Mutating a minibinder against a Methanosphaera flavodoxin-like protein

The surface the binder covers is made mostly of loops, with a stretch rich in serine and threonine, a cluster of aromatic side chains, and a glycine-rich segment with arginines nearby. It belongs to a flavodoxin-like domain-containing protein from an unclassified Methanosphaera, and the sequence here may be one domain of that protein. All structures are models, and every effect on binding is predicted from them rather than measured.

Target sequence: MTKTAIIYFSASTNKVTKNIAQKLAQINNDDIYEIKPVDEYTNADLNWNDSNSRTTQEKENNNIRPEIASNIDITNYDNIILGFPVWWYTAPAIIKTFLENNNFTNKTIKIFVTSGGTGINEVETKITQEYPEINWKNGERLTGREDIGKLKEFIEQ

Starting minibinder, 75 residues: SEFRRRLRERAREIAREYGELLIKNGAESPFGPQDFERLAQSEELIDELPLSEEQKRELKERFARDVEEVRRELQ

Predicted structure:
Amino acid sequence: MTKTAIIYFSASTNKVTKNIAQKLAQINNDDIYEIKPVDEYTNADLNWNDSNSRTTQEKENNNIRPEIASNIDITNYDNIILGFPVWWYTAPAIIKTFLENNNFTNKTIKIFVTSGGTGINEVETKITQEYPEINWKNGERLTGREDIGKLKEFIEQ
Amino acid sequence: SEFRRRLRERAREIAREYGELLIKNGAESPFGPQDFERLAQSEELIDELPLSEEQKRELKERFARDVEEVRRELQ
Repeated sequence: MTKTAIIYFSASTNKVTKNIAQKLAQINNDDIYEIKPVDEYTNADLNWNDSNSRTTQEKENNNIRPEIASNIDITNYDNIILGFPVWWYTAPAIIKTFLENNNFTNKTIKIFVTSGGTGINEVETKITQEYPEINWKNGERLTGREDIGKLKEFIEQ
Repeated sequence: SEFRRRLRERAREIAREYGELLIKNGAESPFGPQDFERLAQSEELIDELPLSEEQKRELKERFARDVEEVRRELQ
């Protein structure tokens, strides 16, 4: 019997990504964890119209790794469902912190993304190339409007 | 194409006008050039935005007018 953790990062007060993660966790009563940065993102940090905003700086410097406030111990999980909003056609830098701080030997990761329109294939191409040692399962773009049947299918695929 | 270029410019103008409201209402993802183009041509993507139903309706109408204006400009 395999054990699954739902792990997510959500940057907004409306927390669409969090709400999806909660729905997924309820289906099989999986444990759920939030990736929280030491320095939380403000609305000013998220401003995509500002070339000096924190998220724009993270896009322009691929070496930035925001620190995670609390360690998530993944030792006892076989499968990770990892959820995040798409930032500039890829994963937010804090997701890369999470991936680099943990050992995924003998584990799988399946991602779900939220976005204004960027699809899953674009994000998966980049993240799987950057972390080829991880056993990636097929991910999805989710909107929070999916019925429970579609969410169950996503979990089981 | 010149149609897509002009449409993208119109969508960027809307993004600037709505930027703070969208962020305040919980938009979690920056909108890149491809996303602006998609918004202008997809009511489904507009329906996903963190806006009121009235604001979504107004935005759909705004994009529909912009698309038609760009088409007329290029005739």

In the starting model, the binder's first helix rests on target W48 and its neighbors. The binder loop that follows, residues 26 to 32, runs past target S10, S12 and P85 to W88. The second and third helices reach target Y89, G117, T118 and R141. Every mutation is in the binder, and each mutant is compared with the parent sequence, meaning the best design so far.

The first mutant is A27→L + E28→H, both in the loop. Binder A27 only grazes target S12 and L46. Binder E28 hydrogen bonds to target S10 and T17 and to the backbone of A11, V16 and T17, lies against S12 and P85, and bonds to W87 through its own backbone. Predicted binding trails that of the parent sequence by a wide margin, and no reliable pose emerges. Hydroxyls and backbone amides suit a carboxylate, which histidine probably cannot replace, though the leucine may share the blame.

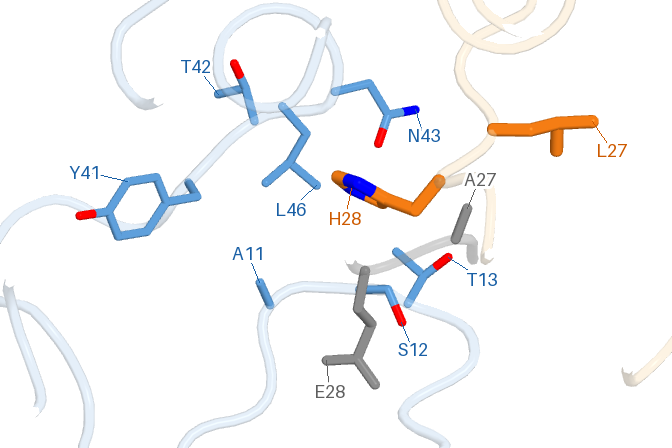
A27→L + E28→H is overlaid on the parent pose near target A11, S12 and L46, with old side chains gray, new ones orange and target residues blue. These views use one predicted model apiece and draw its polar contacts as dashes; a bond that most other predictions lack is treated as absent in the text.

P30→E + R38→L changes a loop proline that sits against target W48, W87 and W88, and a second-helix arginine that lies on target G117. Following these mutations, the complex is predicted to be less stable, and its geometry is uncertain. A charge among tryptophans is a plausible cost, but it cannot be separated from the loss of the arginine.

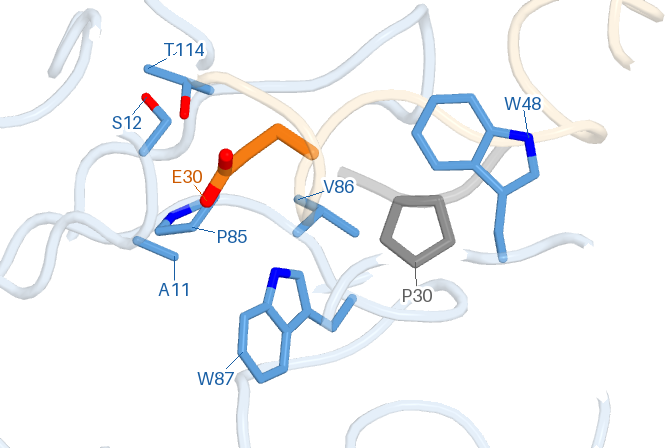
P30→E is overlaid on the parent pose beside target W48, V86 and W87.

In L22→F + L45→V, the original leucines touch target W48 from the first helix and target G117 from the third, respectively. This form of the binder is expected to grip the target far less tightly. There is no dependable pose to explain why, although both mutations keep hydrophobic character, which suggests that shape matters at one site or both.

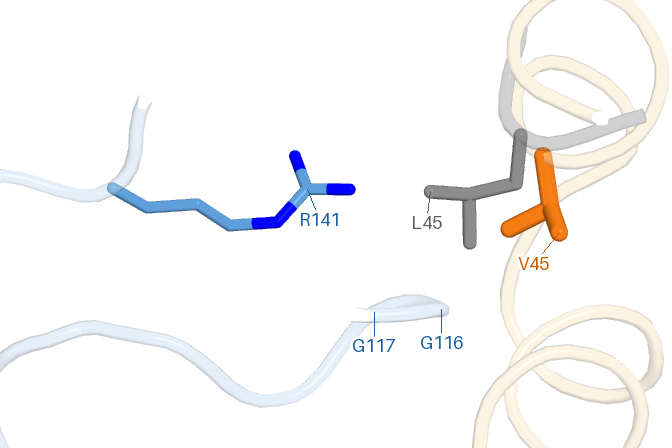
L45→V is overlaid on the parent pose near target G116, G117 and R141.

E28→T + P50→D replaces the glutamate bonded to target S10 and T17, along with a proline in a later loop that has no lasting target contact. The pair strongly disfavors predicted binding, and the binder cannot be placed with confidence. Threonine is short and neutral, so it likely fails to reach the glutamate's partners. An effect of P50→D on the fold is also possible.

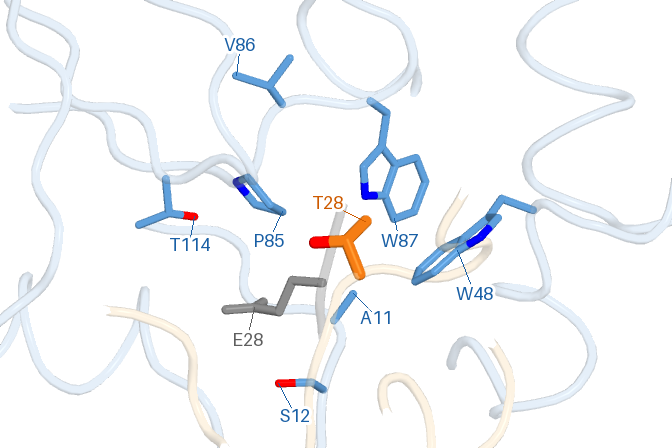
E28→T is overlaid on the parent pose near target A11, S12, P85 and W87.

G26→N adds a side chain at the start of the binder loop, where the glycine backbone hydrogen bonds to target S12. Basically, this pushes predicted binding sharply downward, leaving no trustworthy pose. As the mutation stands alone, the loss belongs to this position. The turn may need glycine's backbone freedom, or may have no room for a side chain.

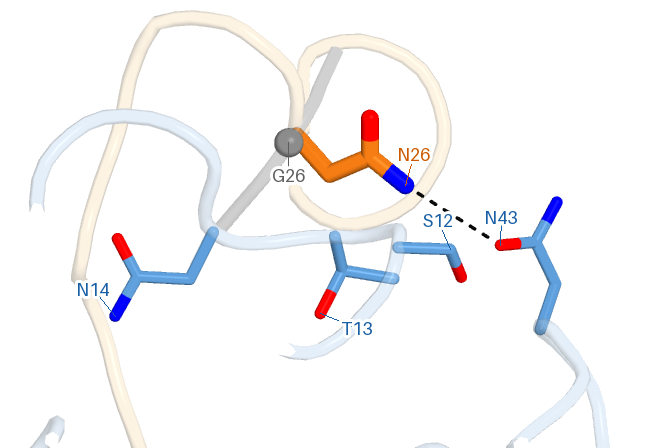
G26→N is shown with target S12, T13, N14 and N43.

A27→V + D47→Y alters two lightly engaged residues, the loop alanine near target S12 and L46 and a third-helix aspartate that brushes target R145. For binding to the target, the combination is predicted to be highly detrimental. No clear pose results, and such faint original contacts do not explain so large a loss.

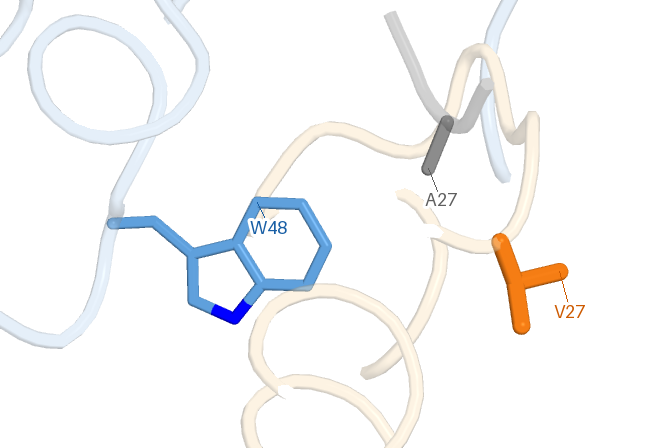
A27→V is overlaid on the parent pose with target W48.

G32→F + P33→Y places aromatic rings where the loop meets the second helix. The glycine skims target W88 and Y89, and the proline skims Y89. Computed binding resembles that of the parent sequence, so neither mutation is kept. Binder F32 now leans on target W88 and Y89, while Y33 finds no steady partner. Binder S29 and Q34 gain hydrogen bonds to the target's T114 backbone and Y89, respectively, but binder P30 loses its contact with W88. The gains and the loss may cancel.

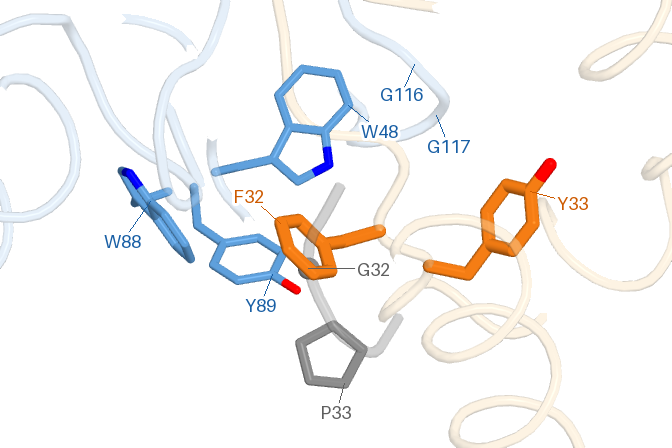
G32→F + P33→Y is shown with target W48, W88 and Y89.

E48→Y replaces a third-helix glutamate that forms a salt bridge with target R141 and rests against T143. Following this mutation, the modelled complex is much less stable and has no well-defined arrangement. Losing the charge pair is a likely cause, and the bulky ring may also be hard to accommodate.

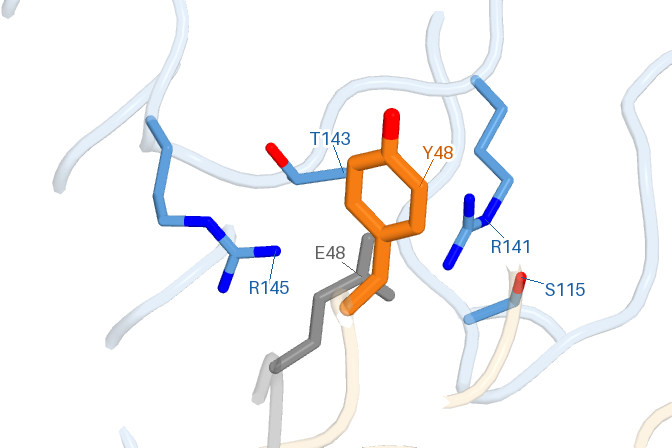
E48→Y is shown with target S115, R141, T143 and R145.

I23→A + S29→D involves a first-helix isoleucine nestled against target N43, L46, N47 and W48, and a loop serine that hydrogen bonds to the backbone of target V86. This form is predicted to hold the target far less tightly, with no reliable placement. Alanine would give up much of the packing, and aspartate would put a second negative charge beside binder E28. Either could account for the result.

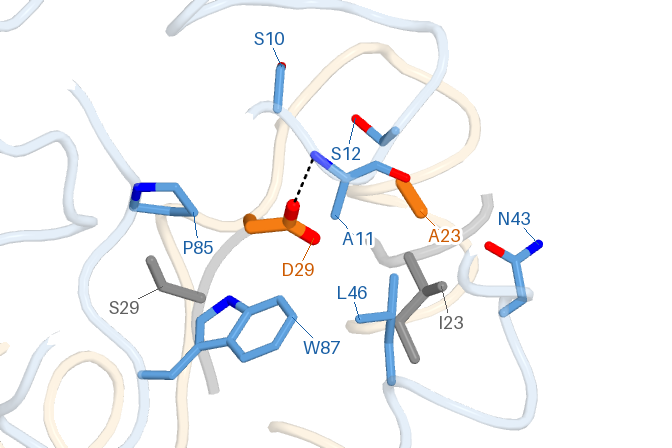
I23→A + S29→D is shown with target S10, S12, N43, L46 and W87.

P33→V + L45→S changes the proline at the edge of target Y89 and the leucine covering target G117. Within the binding region, these mutations heavily disfavor binding in the prediction, and the pose is unresolved. Both mutants that shrink binder L45 fare badly, which hints that its reach matters, though neither tests it alone.

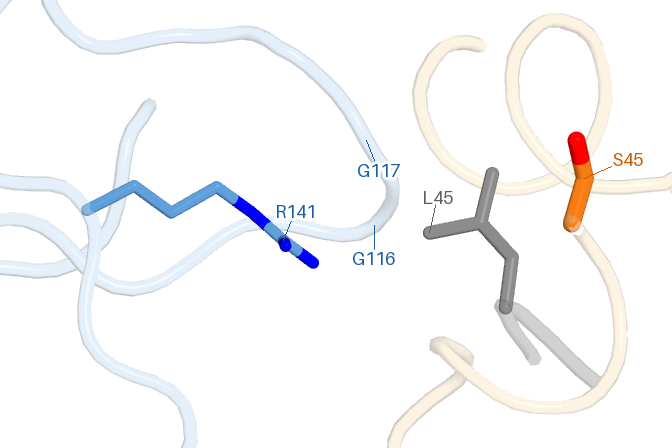
L45→S is overlaid on the parent pose near target G116, G117 and R141.

S29→E changes only the serine that bonds to the backbone of target V86. It drives predicted binding steeply downward, and no convincing pose is found. Together with the aspartate mutant, this suggests that a larger, acidic side chain fits poorly so close to the target backbone. The starting design is still the parent sequence.

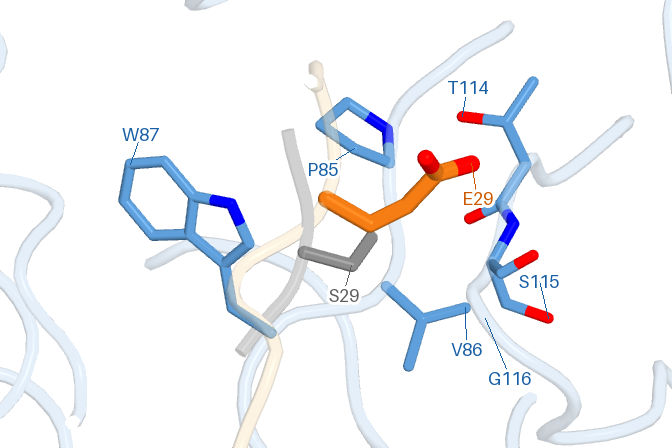
S29→E is overlaid on the parent pose among target V86, W87, T114 and S115.

P30→I swaps the proline against target W48, W87 and W88 for a branched hydrophobic residue. For predicted binding, it is highly beneficial, and this mutant becomes the parent sequence. Binder I30 keeps the tryptophan contacts, reaches target L46 and T55, and forms backbone-to-backbone hydrogen bonds with target V86 and W88. Binder S29 trades its bond to V86 for one to the target's T114 backbone and touches S115, while binder D35 settles against target Y89. Proline has no amide hydrogen to donate, so the gain plausibly combines new backbone pairing with fuller packing of the aromatic pocket.

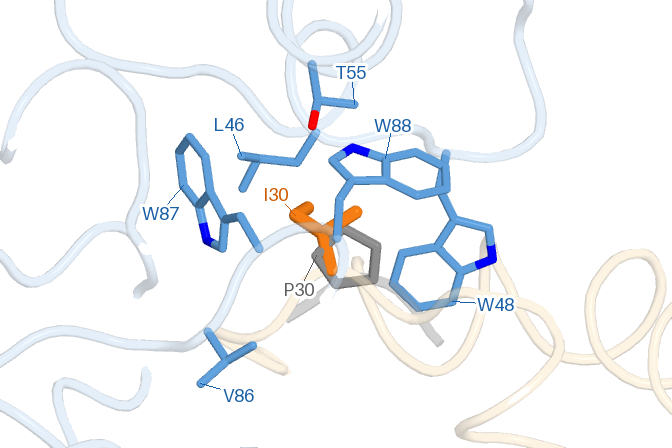
P30→I is shown with target L46, W48, T55, V86, W87 and W88.

G26→Y + F31→S alters both ends of the loop. In the parent sequence, the glycine backbone bonds to target S12 and N14, and the phenylalanine lies against target W48 and G116. Modelled binding falls far behind that of the parent sequence, without a settled pose. The result agrees with the sensitivity seen for G26→N, and serine probably gives up hydrophobic contact as well.

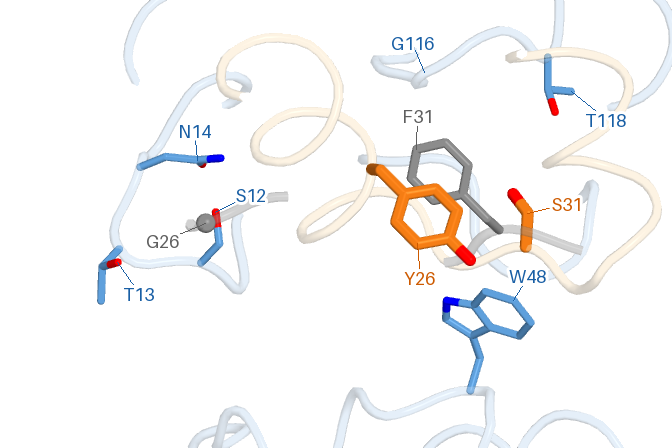
G26→Y + F31→S is shown with target S12, N14, W48 and G116.

A27→G removes a methyl group from a residue in slight contact with target S12 and N14. Following the mutation, the complex is predicted to be about equally stable, and the alanine stays. Binder G27 has no persistent contact, and binder E28 exchanges packing against target V16 for a hydrogen bond to its backbone. The methyl group appears to contribute little.

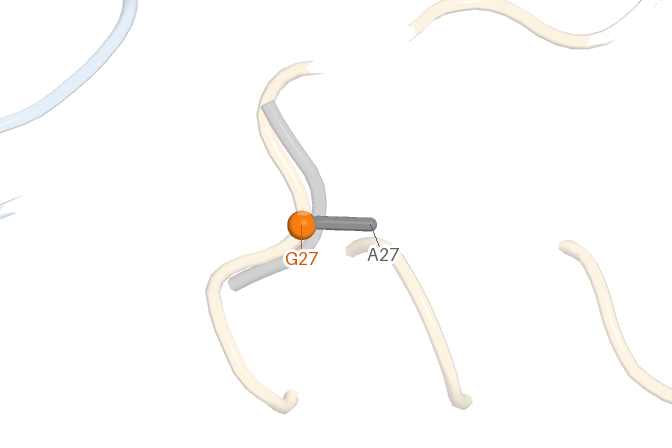
A27→G is shown with no target residue close enough to be drawn.

G19→A + G26→A adds methyl groups to a first-helix glycine that grazes target W48 and N49 and to the loop glycine bonded to target S12 and N14. This form is expected to grip much less tightly, and its position on the target is uncertain. Even alanine may be too much at binder position 26, although crowding at position 19 cannot be excluded.

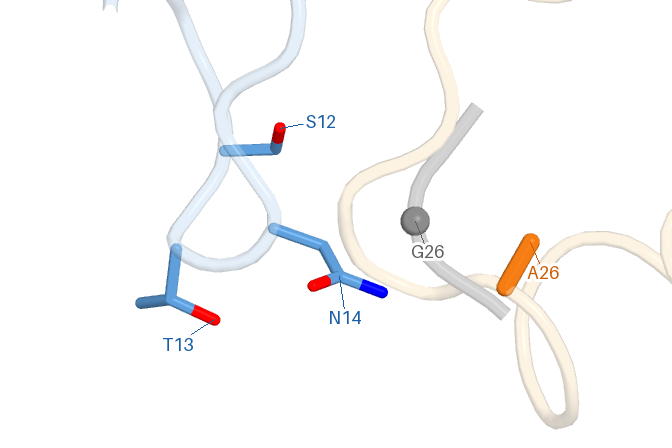
G26→A is shown with target S12, T13 and N14.

F31→M + Q34→R changes the phenylalanine on target W48 and G116, and a second-helix glutamine that lies against target Y89 and bonds to it through the binder backbone. The pair favors predicted binding and is carried into the parent sequence. Both new residues preserve those contacts, and binder R34 adds a salt bridge to target E122, despite sitting near the like charge of target K126. The salt bridge is an appealing explanation, but flexible methionine may also fit better, and neither is tested alone.

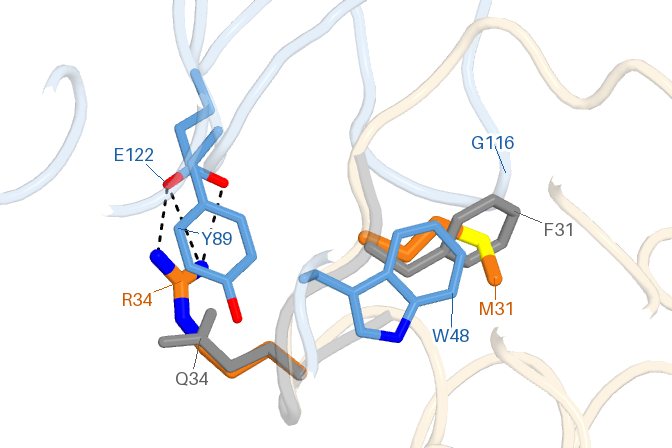
F31→M + Q34→R is shown with target W48, Y89, G116 and E122.

E48→S shortens the glutamate that pairs with target R141 and touches T143. Basically, it pushes computed binding downward. Binder S48 loses both contacts and only brushes target R145, and a new contact between binder D35 and target G117 does not make up the difference. Since both serine and tyrosine do worse than glutamate here, the salt bridge probably matters.

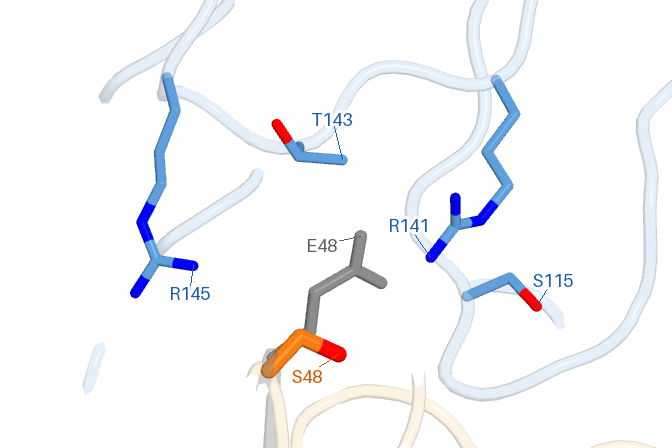
E48→S is shown with target S115, R141, T143 and R145.

M31→R puts a charge where methionine meets target W48 and G116. For binding to the target, this is predicted to be severely detrimental. The arginine still touches W48 but leaves G116. Binder R16 also loses a backbone hydrogen bond to target N49, and binder E28 no longer rests against target S10. A charged group likely sits poorly in this snug site and disturbs the surrounding interface.

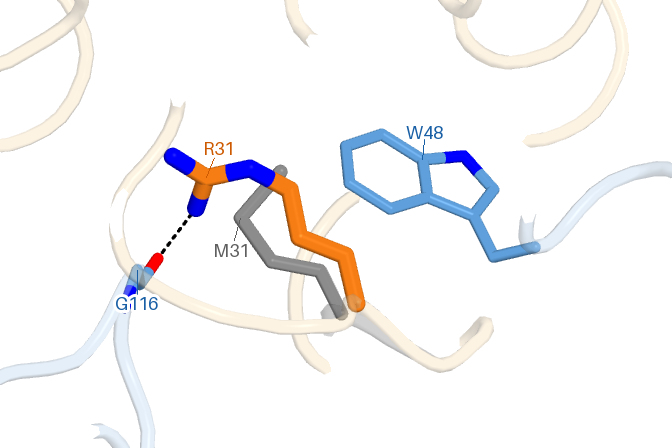
M31→R is shown with target W48 and G116.

A27→Q + F63→L changes the loop alanine that skims target S12 and a fourth-helix phenylalanine with no steady target contact. Predicted binding surpasses that of the parent sequence, and both mutations are kept. Binder Q27 makes only glancing contact with target S12 and G116, and L63 still has no steady partner on the target. The contacts do not explain the gain, which might come from the loop's shape or from packing within the binder.

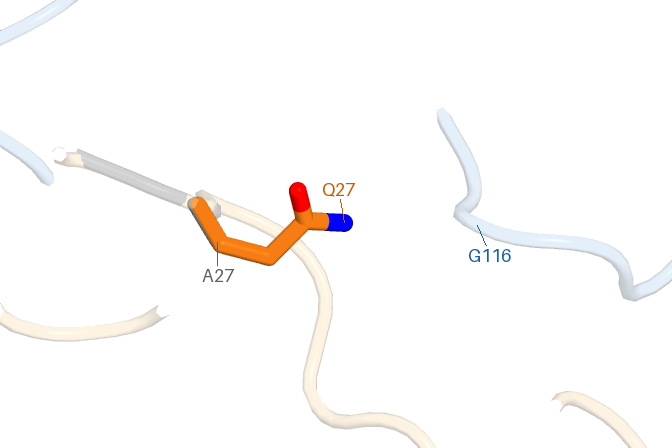
A27→Q is shown with target G116.

The best design overall carries A27→Q + P30→I + F31→M + Q34→R + F63→L. It is predicted to bind far better than the starting design, and its interface is modelled with confidence.

Final sequence: SEFRRRLRERAREIAREYGELLIKNGQESIMGPRDFERLAQSEELIDELPLSEEQKRELKERLARDVEEVRRELQ

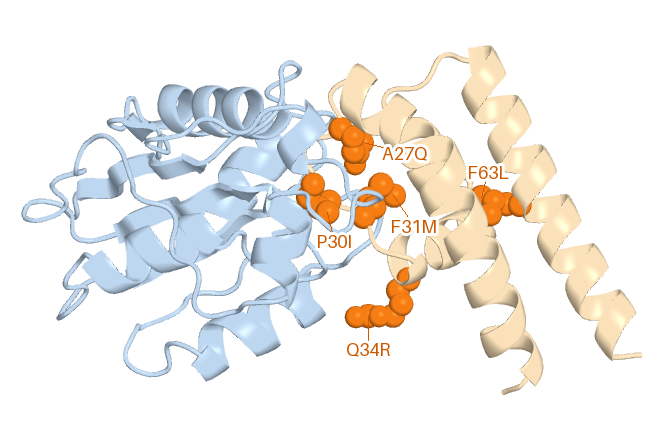
The whole final complex is shown with the target pale blue, the binder pale orange, and side chains that differ from the start as orange spheres.

The predictions favor a binder built around a closely fitted loop. They favor glycine at binder position 26 beside target S12, glutamate at 28 among the hydroxyls and backbone amides around target S10 and T17, and a small, neutral serine at 29. The clearest gain comes from isoleucine at 30, which offers a hydrophobic side chain to target W48, W87 and W88 and a backbone able to pair with V86 and W88. Binder position 31 suits an uncharged, hydrophobic residue such as methionine, spanning target W48 and G116.

Around the loop, the models favor glutamate at binder position 48, facing target R141. On the weaker evidence of paired mutations, they also favor arginine at 34 near target E122, glutamine at 27 together with leucine at 63, and keeping the aliphatic binder residues L22, I23 and L45. The changes they argue against are any side chain at 26, loss of the carboxylate at 28 or 48, an acid at 29 and possibly at 30, and arginine at 31.